# Substitutions in a minibinder against an LprI-like protein

The target is a lysozyme inhibitor LprI-like N-terminal domain-containing protein from Pseudomonadota.

Target sequence: MNPSPSLLALSLLLVIGTSQAQTQSDLNQSACAELEAADAELHSVYREIRERYRDEALFLDTLKTAQRAWIAFRDAELAALYPAQDKQIEYGSMYPMCECTTLAGLTRERTAQLRGWLDVEEGDGCGGSRRL

Starting binder sequence: SERRHRADLESLEDLGRAAVAIVEFAQGAGAPREAVERFAEAFERLYERARGLRGPELREALRELARALREAAEERLPPGLREMELSRVDFIME

In silico complex, binder last:
């Protein structure tokens, strides 16, 4: 009985077998999970601002207007990047990953902008409505 | 107040635009025509009733419209677009 080739094959399979398994479907699901997390963070930050500034009626009104404008920008930006009507035909099976990744990036950028009302920089002469 | 009523009417208009976006996607994706038409007709009835309301009644109608939109998005939209529209509705409703 010669077990050496079998043991070497098992060792190679263990090393090689750990390197690949992701499908495009897995990548799509992962990207859209990232979007969901990014959106939850955006909503959490937005709610925190509204609570902290609840006595600032004019600011909250203008913040809502800015958020509406950002939603319109998000939609337009995605449409400009992927203008074709039939996404699967034009962009292929990776399109769901690309869509969710793009939206997550835009969402995280917006969250960072909004954090300026929570993590206020002392001495910022352009701070405006941001309150320490 | 009149400022609050104006804001509520802006929210109503935003919910209307969200409904159009969902209907247009569902039609393009080949959803059953009768199901899309039933949603659109039911939404339009609620929308038109809401236009004649004020104060607490208008805000309750807005919540009902938002619920209908969330249900449609969950049923009809793929994951990316679904999150996009659910997020929009949540921002409209604050």

All structures and effects on binding here are computed predictions, presumably reasonable but never measured.

## S11D and F91V

Does the S11D/F91V mutant bind the target more tightly than its parent, the best design so far (here, the starting binder)?

Prediction: No; binding is weaker. Binder S11 only grazes target K64 and R68, whereas D11 forms salt bridges with them. Binder F91 rests against target L42, H43, Y46, Q67 and I71, but the smaller valine reaches only Q67 and I71. The lost packing probably outweighs the new charge pairing.

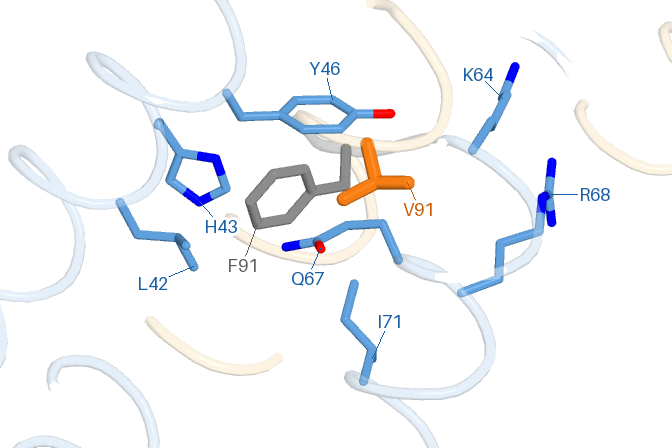
Binder F91V near target H43, Y46, Q67 and I71, with the old side chain gray, the new one orange and target residues blue. Each close-up shows one of several predicted models, with close polar atoms joined by dashes; the text counts only contacts that most of the models share.

## S11Y and D14Y

Do S11Y and D14Y bring about stronger binding than the parent's?

Prediction: No, binding weakens sharply. Tyrosine cannot reproduce the salt bridge between binder D14 and target R68, and the mutant has no reliable placement on the target. Lost charge or added bulk could be responsible.

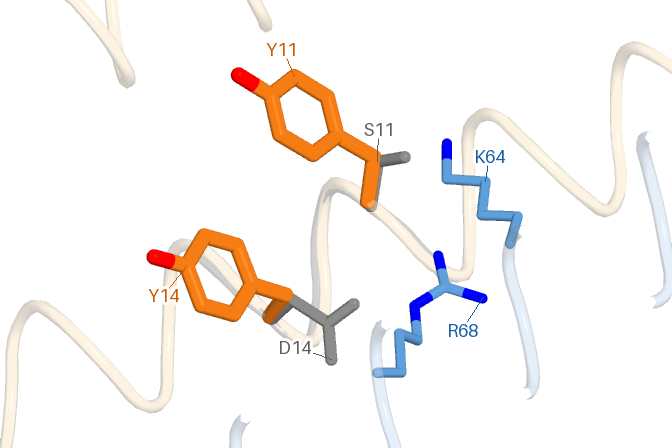
Binder S11Y and D14Y, overlaid on the parent's pose beside target K64 and R68.

## S11D

Does S11D alone strengthen binding to the target?

Prediction: Yes, it strengthens binding, and this mutant becomes the parent. On the binder's first helix, a marginal serine contact gives way to salt bridges with target K64 and R68, whose positive charges suit aspartate. This also points to F91V as the liability in the earlier pairing.

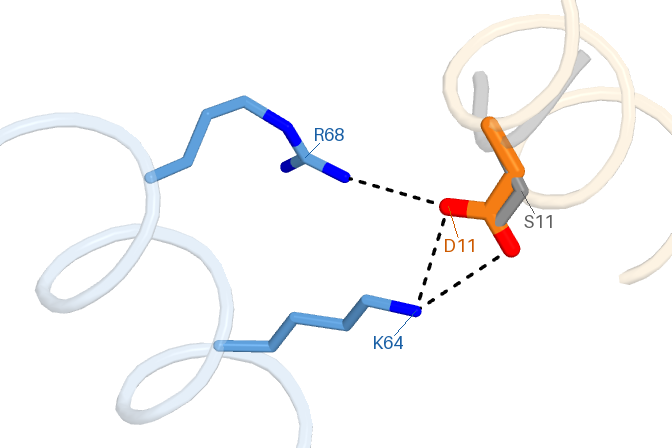
Binder S11D beside target K64 and R68.

## M84E and I92Q

Does the M84E/I92Q mutant bind more tightly than the parent?

Prediction: No; binding is far weaker, and no dependable bound arrangement emerges. In the parent's fourth helix, M84 lies against target R74, L78 and L103, while the backbone of binder I92 hydrogen-bonds to target K64. Placing a charge among leucines is plausibly costly, though I92Q may contribute.

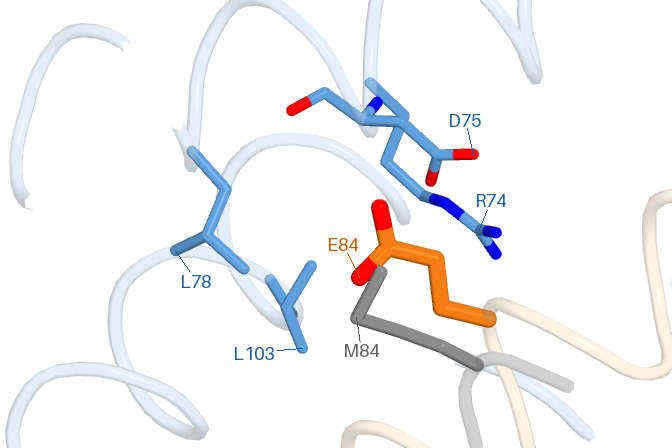
Binder M84E, overlaid on the parent's pose near target R74, D75, L78 and L103.

## S87Y and F91H

Do S87Y and F91H produce stronger binding than the parent's?

Prediction: No, binding weakens greatly. Binder S87 hydrogen-bonds to target D39 and H43, one helical turn from binder F91. The mutant cannot be placed with confidence, but tyrosine may crowd the serine's site, and histidine offers less nonpolar surface than phenylalanine.

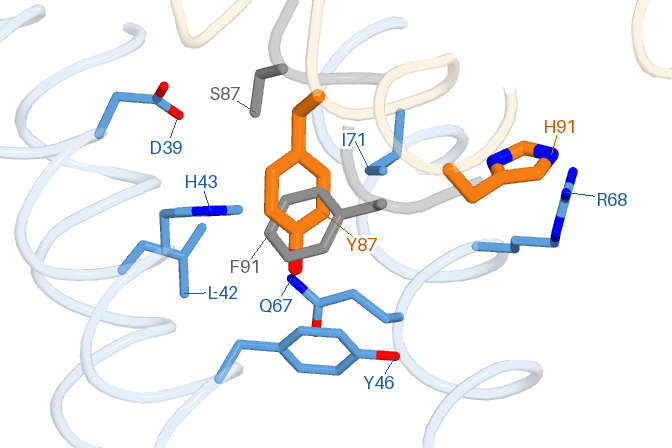
Binder S87Y and F91H near target D39, H43, Y46 and I71.

## R3M and M84E

Do R3M and M84E strengthen binding?

Prediction: No, binding gets much weaker, and the binder's position becomes uncertain. R3M removes the charge that pairs with target D61, while M84E again makes a hydrophobic contact residue acidic. Both mutants containing E84 fare poorly, which casts suspicion on it without isolating its effect.

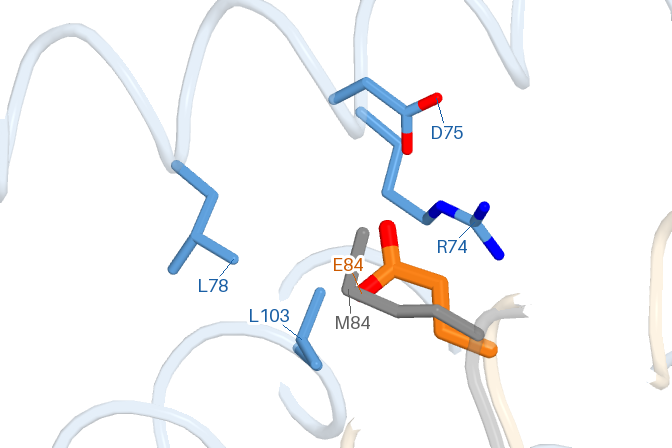
Binder M84E, superimposed on the parent's pose beside target R74, L78 and L103.

## S87T

Does the S87T mutant hold the target more tightly than the parent does?

Prediction: No; binding is far weaker. Threonine keeps the hydrogen bond to target D39 but loses the one to H43, and binder E83 loses contact with target D39. New contacts from binder M84, D90 and E94 do not compensate. The site seems to have little tolerance for even an extra methyl group.

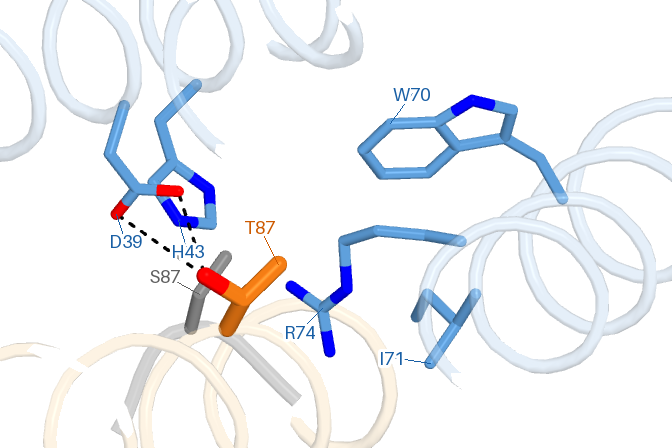
Binder S87T among target D39, H43, W70, I71 and R74.

## G80I and M84V

Do G80I and M84V bring about stronger binding than the parent's?

Prediction: No, binding weakens markedly. In a binder loop, I80 reaches target C32, P96 and C100, where glycine makes little contact. However, binder V84 only skims target R74 and L103, and binder P79 and E83 lose packing. Valine is probably too short to replace methionine, although losing the flexible glycine could also matter.

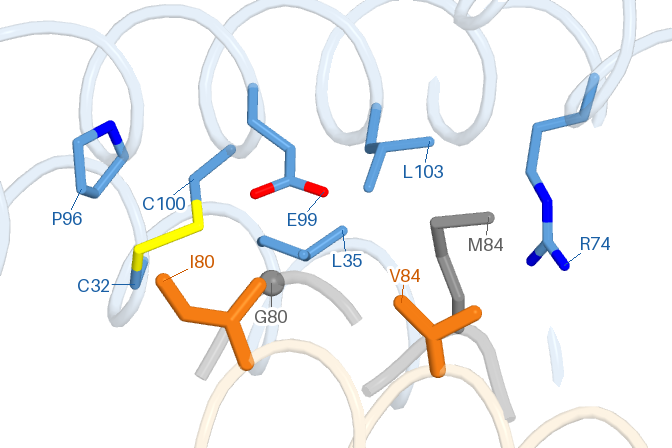
Binder G80I and M84V near target C32, R74, P96, C100 and L103.

## E74D and S87T

Do E74D and S87T strengthen binding to the target?

Prediction: No, binding gets much weaker. Binder position 74, on the third helix, has no lasting target contact with either side chain. Binder T87 again bonds to target D39 but not H43. Since S87T alone causes a large predicted loss, it is probably enough to explain this one.

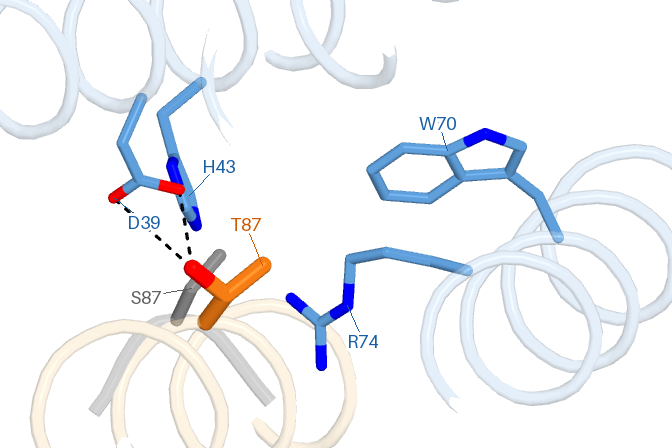
Binder S87T beside target D39, H43, W70 and R74.

## R3F and L81Q

Does the R3F/L81Q mutant bind more tightly than the parent?

Prediction: No, binding is essentially unchanged, so the parent stays. Binder position 3 trades a salt bridge with target D61 for packing against it, and binder Q81, like leucine, merely brushes target E99. Binder D11 also loses its bridge to target R68. Positions 3 and 81 appear tolerant, unless their effects cancel.

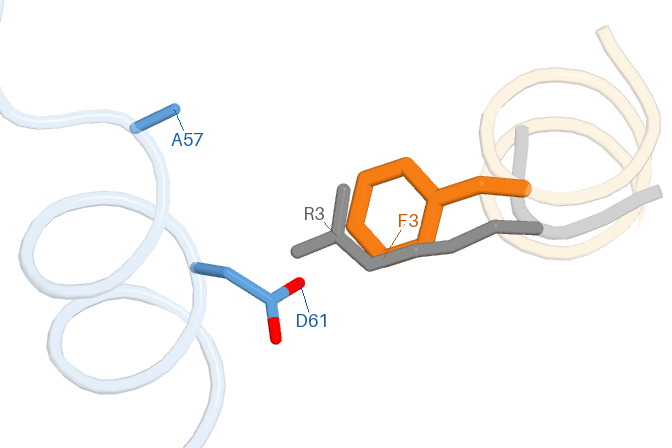
Binder R3F beside target A57 and D61.

## L81I

Does L81I give stronger binding than the parent's?

Prediction: No; binding is about level with the parent's, and the substitution is not kept. Isoleucine makes fuller contact with target E99, while binder M84 loses contact with target L78. Binder E94 exchanges packing against target R50 for a backbone hydrogen bond. These small shifts seem to add up to little.

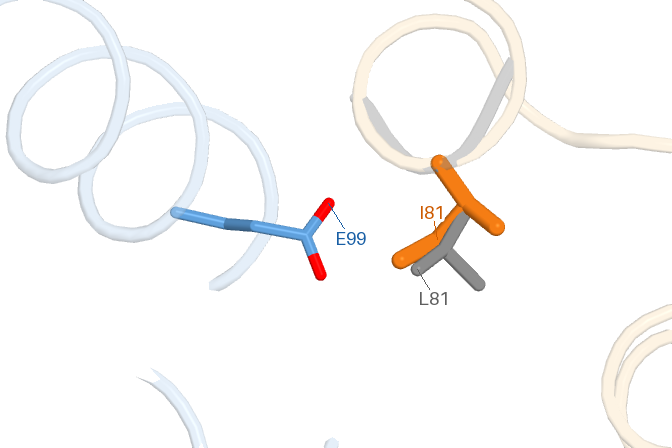
Binder L81I beside target E99.

## D90L and F91S

Do D90L and F91S strengthen binding?

Prediction: No, binding gets far weaker, with no trustworthy model of the complex. Binder D90 only lightly meets target H43, whereas binder F91 covers a broad patch that includes target Y46 and I71. Replacing that ring with a small polar serine is the likelier cause.

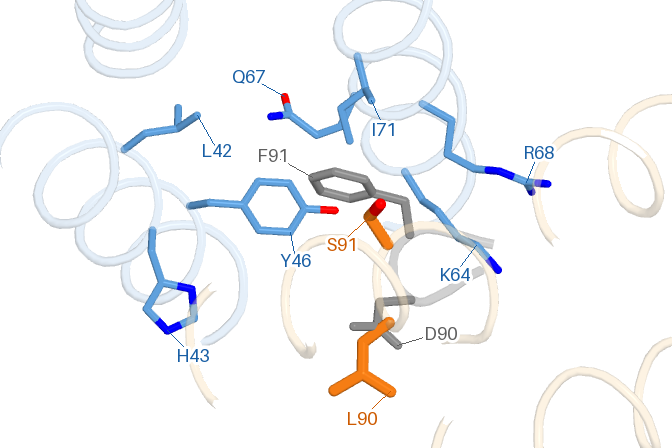
Binder D90L and F91S near target H43, Y46, Q67 and I71.

## F91Y and I92D

Does the F91Y/I92D mutant bind more tightly than the parent?

Prediction: No; binding is much weaker. Binder Y91 keeps the ring's contacts and adds a hydrogen bond to the backbone of target H43. Binder D92 retains its backbone bond to target K64 and gains a salt bridge with R68.

These gains do not explain the outcome. Losses elsewhere might: binder S87 no longer bonds to target H43, and binder E94 gives up its packing and salt bridge with target R50.

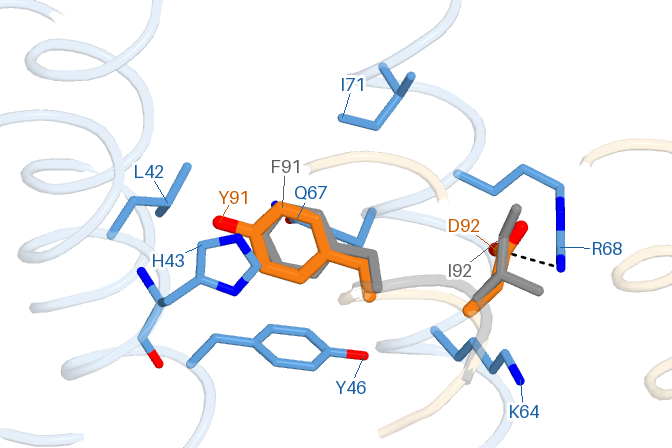
Binder F91Y and I92D near target H43, Y46, K64 and R68.

## D14Q and F91Q

Do D14Q and F91Q bring about stronger binding than the parent's?

Prediction: No, binding weakens severely, and the mutant finds no convincing position. D14Q removes the charge facing target R68, while F91Q offers a flexible amide to the patch around target Y46 and I71. Either change could account for the loss.

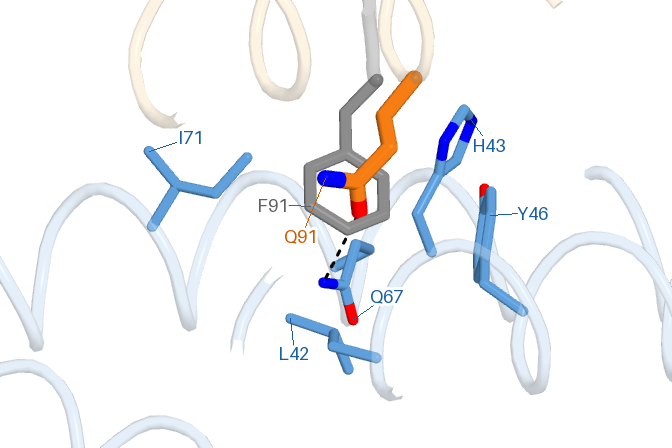
Binder F91Q among target L42, H43, Y46, Q67 and I71.

## L81Y and V89I

Do L81Y and V89I strengthen binding to the target?

Prediction: Yes, they strengthen binding, and both join S11D in the new parent. Where leucine hardly reaches target E99, binder Y81 hydrogen-bonds to it and lies against both E99 and C100. Binder position 89 has no persistent target contact before or after, so any effect there is probably indirect.

Binder D14, F25 and M84 gain packing with target R68, L78 and L35, respectively, while binder R3, D11 and P79 lose their links to target D61, R68 and C32. Neither substitution can be credited alone.

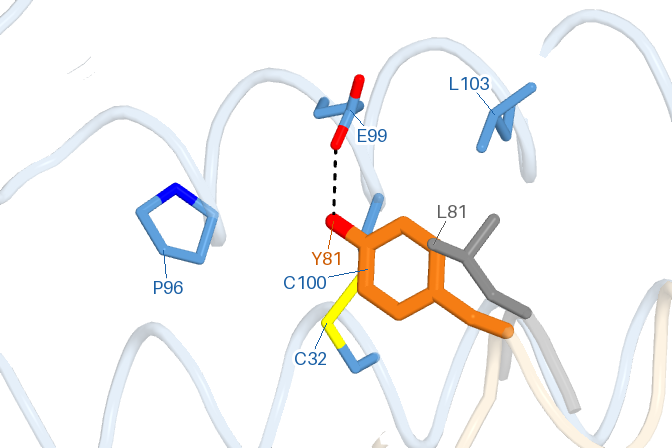
Binder L81Y near target C32, E99 and C100, with the old binder overlaid on the new pose.

## F91N

Does the F91N mutant bind more tightly than the parent?

Prediction: No; binding is far weaker. In this parent, F91 nestles among target Y46, K64, Q67, R68 and I71. Asparagine maintains no target contact, and the backbone bond from binder I92 to target K64 disappears too. This single substitution shows the importance of position 91, most likely through the ring's size and nonpolar surface.

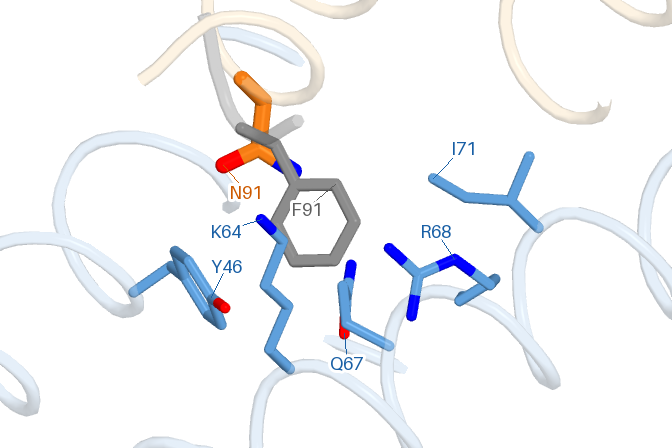
Binder F91N among target Y46, K64, Q67, R68 and I71.

## D14L and I92W

Do D14L and I92W produce stronger binding than the parent's?

Prediction: No, binding weakens greatly, leaving the bound geometry unresolved. Leucine cannot maintain binder D14's salt bridge with target R68. Binder I92 bonds to target K64 through its backbone, which tryptophan could also do, but the bulky ring may disturb the fit.

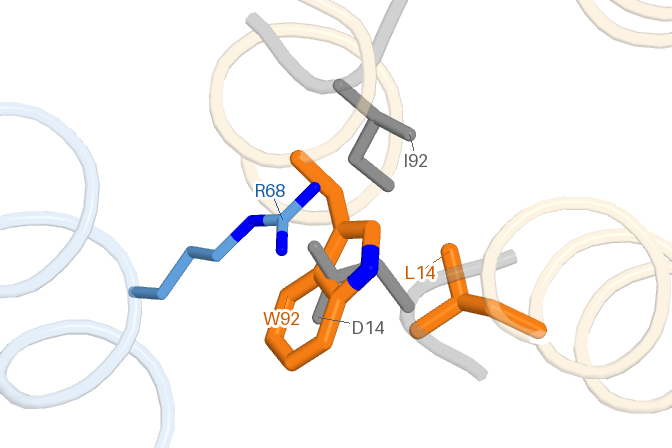
Binder D14L and I92W with target R68.

## Y81L and F91N

Do Y81L and F91N strengthen binding?

Prediction: No, binding gets much weaker. Restoring binder L81 removes the hydrogen bond to target E99 and the packing with C100. Of the former phenylalanine's partners, binder N91 retains only target Q67. Given its effect alone, F91N probably drives the loss.

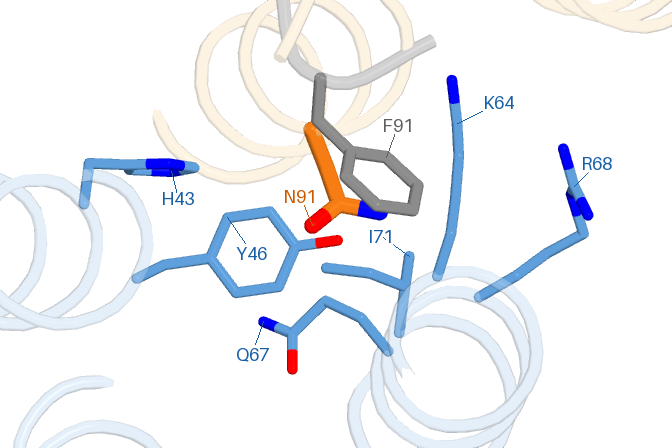
Binder F91N near target H43, Y46, Q67 and I71.

## R76L and Y81L

Does the R76L/Y81L mutant bind more tightly than the parent?

Prediction: Yes, it binds more tightly, and both substitutions are kept. Binder L81 still leans against target E99, without tyrosine's hydrogen bond. Position 76, on the binder's third helix, has no consistent target contact as either residue, and binder E85 moves near the like-charged target D75.

The contacts do not explain the gain. L76 might help the binder's own helices settle together, but it is never tested alone.

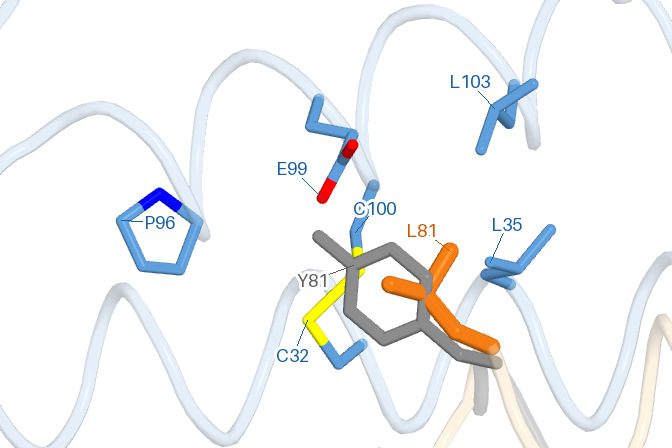
Binder Y81L near target C32, L35, E99 and C100.

## The final design

The best design overall carries S11D, R76L and V89I, with position 81 back to leucine. Its predicted binding is far stronger than the starting binder's, and its interface is modelled with confidence.

Final binder sequence: SERRHRADLEDLEDLGRAAVAIVEFAQGAGAPREAVERFAEAFERLYERARGLRGPELREALRELARALREAAEELLPPGLREMELSRIDFIME

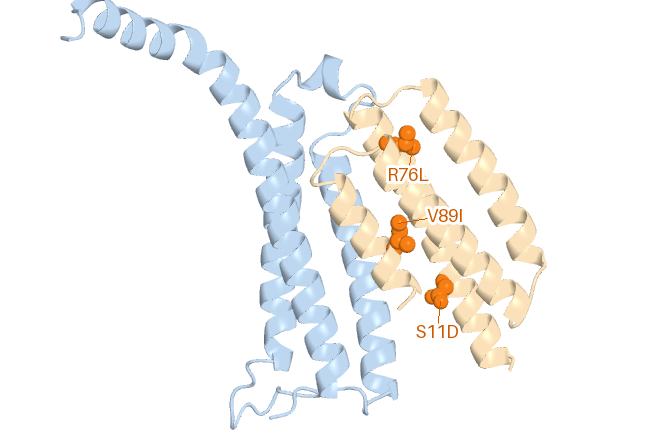
The final complex, with the target pale blue, the binder pale orange and the side chains from S11D, R76L and V89I as orange spheres.

## What this target wants from a binder

The predictions favor an interface carried by positions 84, 87 and 91 of the binder's fourth helix. Position 84 suits a long, hydrophobic methionine that reaches target L35, R74 and L103. Position 87 suits a small serine, bonding to target D39 beside H43. Position 91 suits phenylalanine, spread across target Y46, Q67 and I71.

Around this core, the predictions favor complementary charges, especially acidic binder residues at 11 and 14 facing target K64 and R68. In the final model, binder E85, R88 and E94 also pair with target R74, D75 and R50, respectively, although no mutant tests them. Binder position 81 accepts several side chains, and L76 and I89 accompany predicted gains without steady target contact.

The predictions argue against smaller or more polar residues at binder position 91 and against enlarging S87, even to threonine. On the less direct evidence of paired substitutions, they also disfavor a short or acidic residue at 84, removing the charge at 14 and replacing I92.